User: The target is a DUF2384 domain-containing protein from Alphaproteobacteria, and the binder is a nanobody.

Target sequence: MKEVAHAALAEPQTPSADKGAVALRAFFNIAKAWNLDEKEQMSLLGLTSRSTLQSWKAGKVSRIDRDKLERISYILGIYKALHILLPVRQIADDWIRQPNTAPIFGGRSALDRMTAGNVGDLQIVRQYLDAERG

Starting nanobody: QVQLVESGGGLVQPGGSLRLSCAASGFTLPDALLTWVRQAPGKGPEWIADILFDTSVERDDSTKGRFTISRDNAKNTLYLQMTSLKPEDTALYYCTAEDLTLLVRGGRFEYRGPGTQVTVSS

Predicted structure:
Amino acid sequence: MKEVAHAALAEPQTPSADKGAVALRAFFNIAKAWNLDEKEQMSLLGLTSRSTLQSWKAGKVSRIDRDKLERISYILGIYKALHILLPVRQIADDWIRQPNTAPIFGGRSALDRMTAGNVGDLQIVRQYLDAERG
Amino acid sequence: QVQLVESGGGLVQPGGSLRLSCAASGFTLPDALLTWVRQAPGKGPEWIADILFDTSVERDDSTKGRFTISRDNAKNTLYLQMTSLKPEDTALYYCTAEDLTLLVRGGRFEYRGPGTQVTVSS
Repeated sequence: MKEVAHAALAEPQTPSADKGAVALRAFFNIAKAWNLDEKEQMSLLGLTSRSTLQSWKAGKVSRIDRDKLERISYILGIYKALHILLPVRQIADDWIRQPNTAPIFGGRSALDRMTAGNVGDLQIVRQYLDAERG
Repeated sequence: QVQLVESGGGLVQPGGSLRLSCAASGFTLPDALLTWVRQAPGKGPEWIADILFDTSVERDDSTKGRFTISRDNAKNTLYLQMTSLKPEDTALYYCTAEDLTLLVRGGRFEYRGPGTQVTVSS
């Protein structure tokens, strides 16, 4: 006889101190998929310090401010929406760099808009893609 | 109903290999950040590897080069292939799934399985 003891609620994960590290690992996964260079990564994160970027890539993250978490959240949403809309992985991963005639892109790529430096640009791209999903 | 169930743990000799599985139901694995975590007695949780969609990263620590994360979308199952096992790898191994698109809004889409015990001992 086998006993299946199941039904207890999962215990809460370790406190939010680790959310910055998890968020950054997720961001760097996307950066690899989009083949982003360091300048592009810094622009998306709102970073001006290359040494900070290198520390974060090495996992040396003590705290990450809300602006960075918000940026990463939008970027994850953009990546997720693309892979829902475009089932062929290479097409989804290449989309960010393609010229786009939609009014919010004006013939430029979504990545061009996303690297303009403002979190609002990330929000706009995410909103566009969420609307395309219906 | 979202559920994660780990399996494949057990007792193994030093130098041995195990393949852990994390079967998911109630959602599709490509839609979430999937992570393997371990916790040894008296220690905090240690992140081993994560996979987001089709991109993976293994942590650069004492498990570097020995543990590999992967996913089989057809079986809705996450794997951790472990080789060259050492006694210090003894821990409860569990998987987690998170939708980090909700991170800033304070929402919680974070699930954890009950874990599978790995014991490395002669």

Where do they meet?

Expert: The site is mostly helical, mixing basic target residues such as K19, R25 and K80 with nonpolar ones such as V22 and L76. Numbering is sequential along each chain and follows no antibody scheme. All structures and outcomes here are computed predictions, with no experiment to confirm them.

User: What does the swap of F to Y at position 53, in CDR2, do?

Expert: It is predicted to boost binding greatly and is kept. F53 lies against target Y79 and K80, while Y53 retains only Y79. The pose shifts, bringing binder L33, T55 and S56 into new contacts at the cost of two salt bridges. The benefit may come from this repositioning, since the hydroxyl has no evident partner.

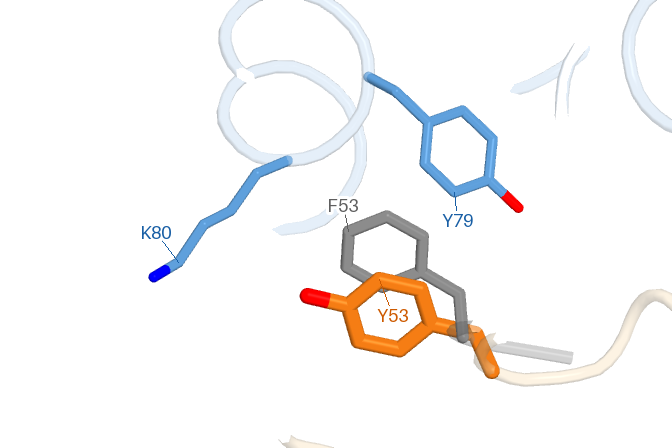
F to Y at position 53, with the old side chain gray, the new one orange, and target Y79 and K80 blue. Dashes in these pictures mark polar contacts in a single prediction; the text goes by what most predictions agree on, which may be fewer bonds.

User: And R to I at position 59, also in CDR2?

Expert: Predicted affinity increases, making this the best design so far. R59 hydrogen-bonds to the backbone of target A58, whereas I59 has no lasting partner. The gain may be indirect: in the shifted pose, binder E58 and D99 form salt bridges with target K32 and K80, respectively.

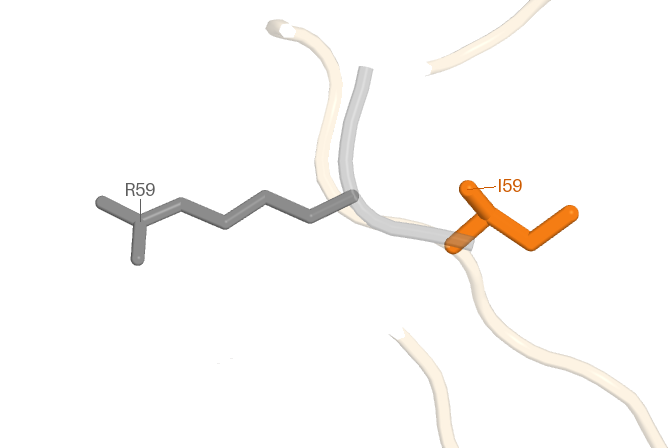
R to I at position 59, with the old binder overlaid on the new pose and no target residue near enough to show.

User: What about R to Y at position 108, in CDR3?

Expert: The predicted effect is negative, so R108 stays. Tyrosine replaces a like charge near target K19 with packing against it, which looks favorable locally. However, the binder moves, and its D99 loses the salt bridge to target K80.

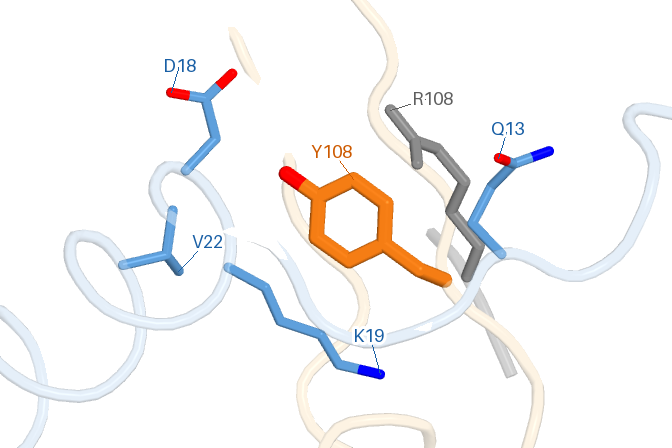
R to Y at position 108, near target D18, K19 and V22, with the old binder overlaid.

User: How does D to I at position 31, in CDR1, fare?

Expert: It is predicted to weaken binding and is dropped. A backbone hydrogen bond to target K80 gives way to packing against Y79 and K80. The pose shifts, separating binder W47 from target R25 and breaking the salt bridge to target K32, which may outweigh the new packing.

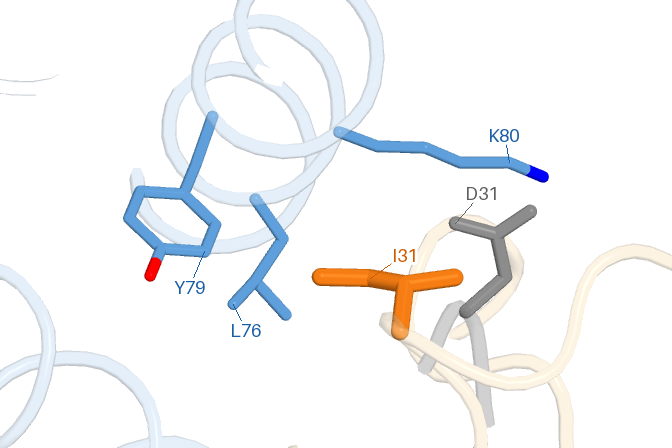
D to I at position 31, near target L76, Y79 and K80, with the old binder overlaid.

User: What happens with E to I at position 98, in CDR3?

Expert: This variant is predicted to bind worse and is set aside. Both side chains rest against target V22. Contacts elsewhere come and go as the pose shifts, leaving no clear cause.

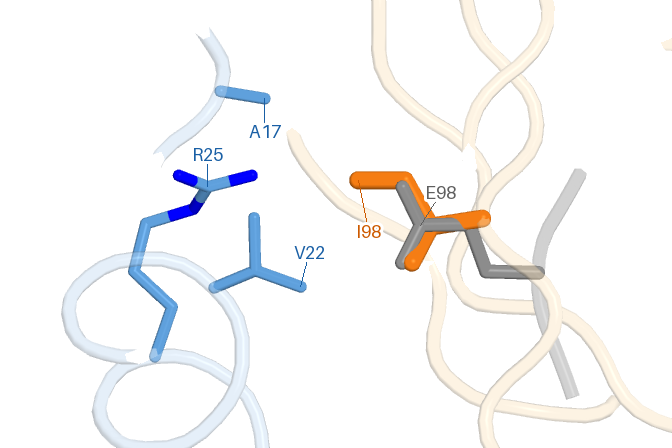
E to I at position 98, near target A17, V22 and R25.

User: And E to I at position 110, in the same loop?

Expert: Predicted affinity decreases, so E110 remains. Glutamate forms a salt bridge with target K19, while isoleucine only grazes target V22 in an altered pose. Giving up a charge pair for so little packing probably accounts for the loss.

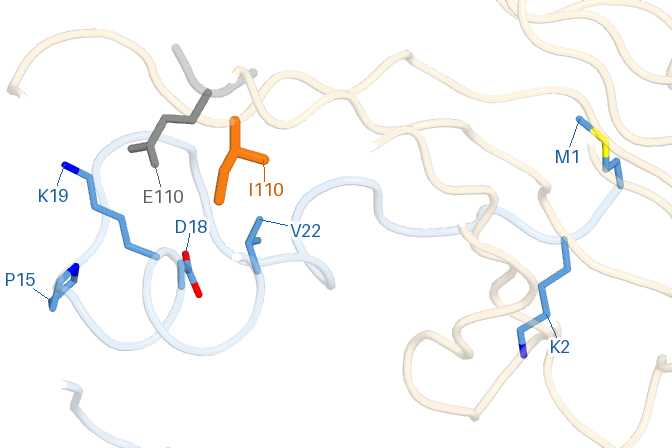
E to I at position 110, near target D18, K19 and V22.

User: What does R to L at position 108 do?

Expert: It is predicted to diminish binding sharply and is discarded. Leucine removes the like charge beside target K19 and lies against K19 and V22. The pose changes much as it does with tyrosine, and the contacts do not explain the larger penalty.

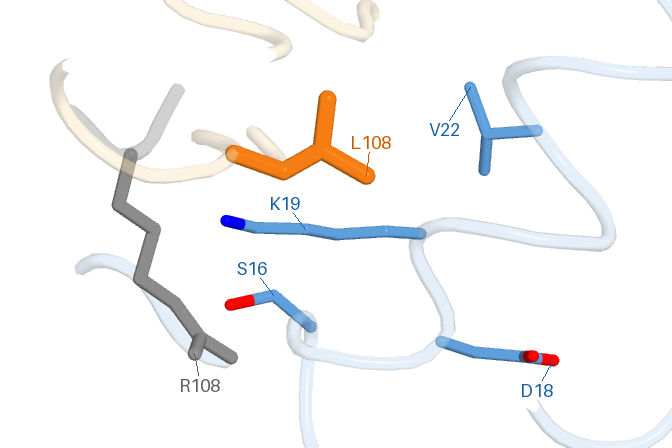
R to L at position 108, near target D18, K19 and V22, with the old binder overlaid.

User: And R to F at position 108?

Expert: The predicted effect is negative, and arginine stays. Phenylalanine also meets target K19 and V22 in a shifted pose. All three replacements add packing yet fare worse, suggesting that arginine supports the loop's placement despite the nearby positive charge.

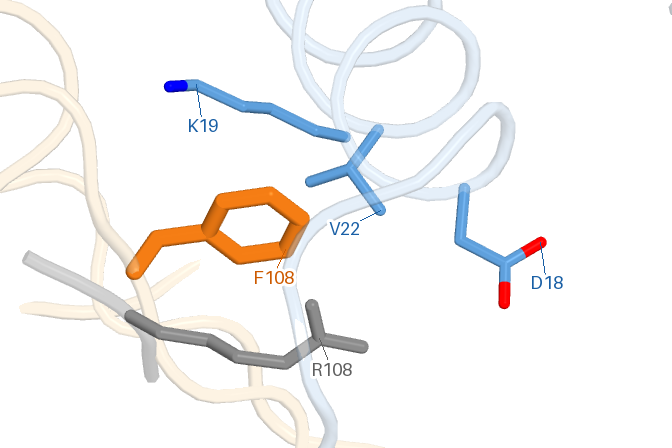
R to F at position 108, near target D18, K19 and V22, with the old binder overlaid.

User: How about E to Y at position 98?

Expert: Predicted affinity increases greatly, and this becomes the best design so far. Tyrosine keeps glutamate's contact with target V22, while the new pose gives binder T35 a hydrogen bond to target R25 and binder D31 a salt bridge to target K80. A ring may fit here better than branched isoleucine. Binder D99 loses its salt bridge in this step too, so that loss alone cannot explain the earlier setbacks.

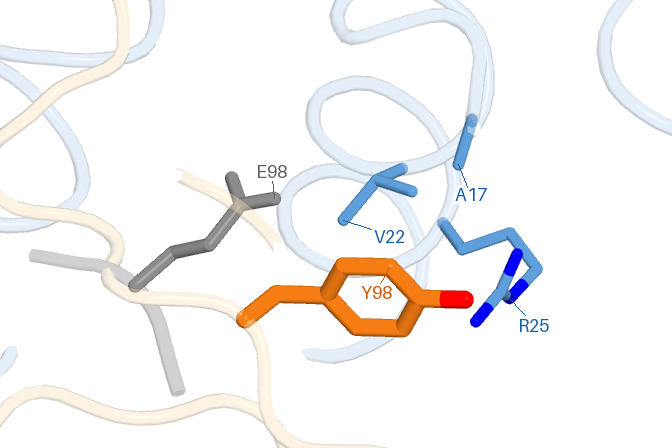
E to Y at position 98, near target A17, V22 and R25.

User: What follows from D to S at position 31?

Expert: Predicted binding is essentially unchanged, so D31 is retained. Serine only brushes target K80, where aspartate forms a salt bridge. That pair apparently adds little, as is common when water competes for the charges.

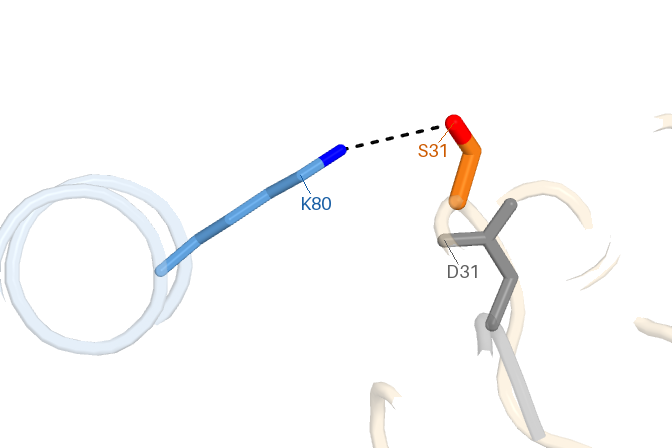
D to S at position 31, near target K80.

User: And Y to F at position 98?

Expert: The predicted effect is neutral, and Y98 stays. Phenylalanine keeps the contact with target V22 and adds A17, while other binder residues reach target P12 and T14. Removing the hydroxyl costs nothing evident, suggesting that the ring is what matters.

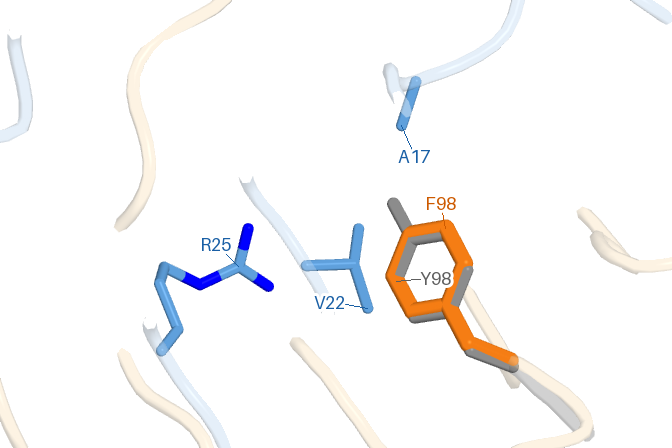
Y to F at position 98, near target A17, V22 and R25, with the old binder overlaid.

User: What about L to M at position 52, in CDR2?

Expert: It is predicted to weaken binding and is not kept. Leucine touches target N29, I30, L76 and Y79. Methionine keeps the first two and adds A26, but loses L76 and Y79, and binder T55 gives up contacts with target Y79, H83 and R89. Branched leucine may seat this loop better than flexible methionine.

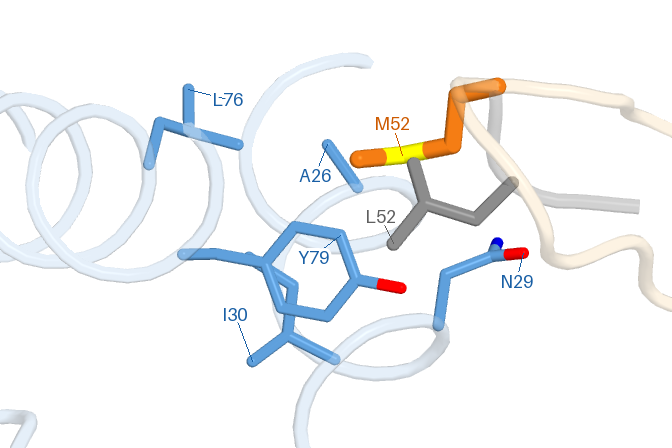
L to M at position 52, near target A26, N29, I30, L76 and Y79.

User: How does L to W at position 33, in CDR1, fare?

Expert: This variant is predicted to bind far worse, so L33 remains. Leucine skims target V22 and R25, whereas tryptophan presses against both and A26. Its bulk may push the binder out of place, since hydrogen bonds from binder T35 to target R25 and binder S56 to target N29 disappear.

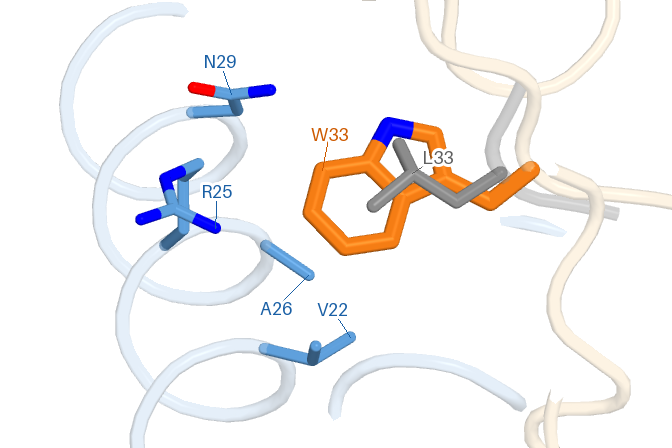
L to W at position 33, near target V22, R25, A26 and N29.

User: And T to V at position 55, in CDR2?

Expert: Predicted affinity holds about level, and T55 stays. Valine loses the hydrogen bond to target Y79 but, despite a pose shift, keeps the packing against Y79 and H83 and the backbone bond to R89, where it adds packing. Shape seems to matter more than the hydroxyl.

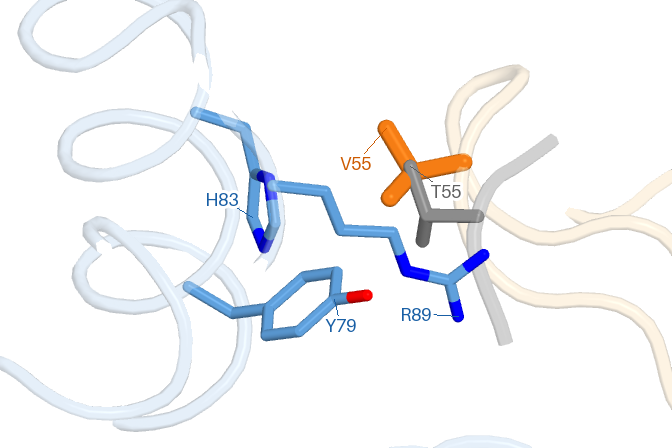
T to V at position 55, near target Y79, H83 and R89.

User: What does L to Q at position 102, in CDR3, do?

Expert: It leaves predicted binding about the same and is not adopted. Both residues hydrogen-bond to target K19 through the backbone, which probably explains the tolerance.

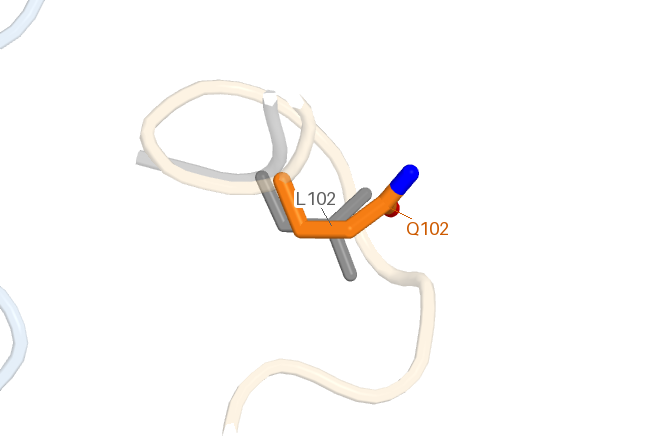
L to Q at position 102, with the old binder overlaid and no target residue near enough to show.

User: Which design comes out best overall?

Expert: The one combining F to Y at position 53, R to I at position 59 and E to Y at position 98. It is predicted to bind far better than the start, with a confidently modelled interface.

Its sequence: QVQLVESGGGLVQPGGSLRLSCAASGFTLPDALLTWVRQAPGKGPEWIADILYDTSVEIDDSTKGRFTISRDNAKNTLYLQMTSLKPEDTALYYCTAYDLTLLVRGGRFEYRGPGTQVTVSS

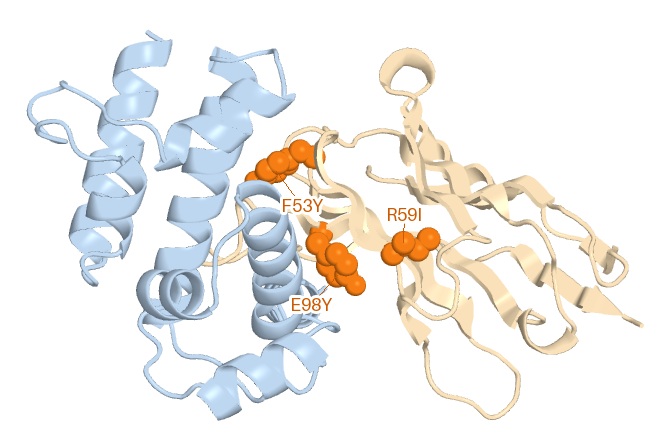
The whole final complex, with the target pale blue, the binder pale orange and the changed side chains as orange spheres.

User: What does this target want from a binder?

Expert: The predictions favor an aromatic ring at binder position 98 against target V22, tyrosine at 53 against target Y79, and leucine at 52 spanning target I30, L76 and Y79. They prefer isoleucine to arginine at 59, apparently indirectly. Around these, binder D50 and E58 pair with target R25 and K32, while binder L100, L103 and V104 cover the target helix from L69 to L76, though no swap tests those residues.

Binder positions 31, 55 and 102 tolerate serine, valine and glutamine, respectively. The predictions disfavor tryptophan at 33, methionine at 52, isoleucine at 31, 98 or 110, and leucine or aromatic replacements for R108. Extra local packing is a poor guide here unless the rest of the interface is considered too.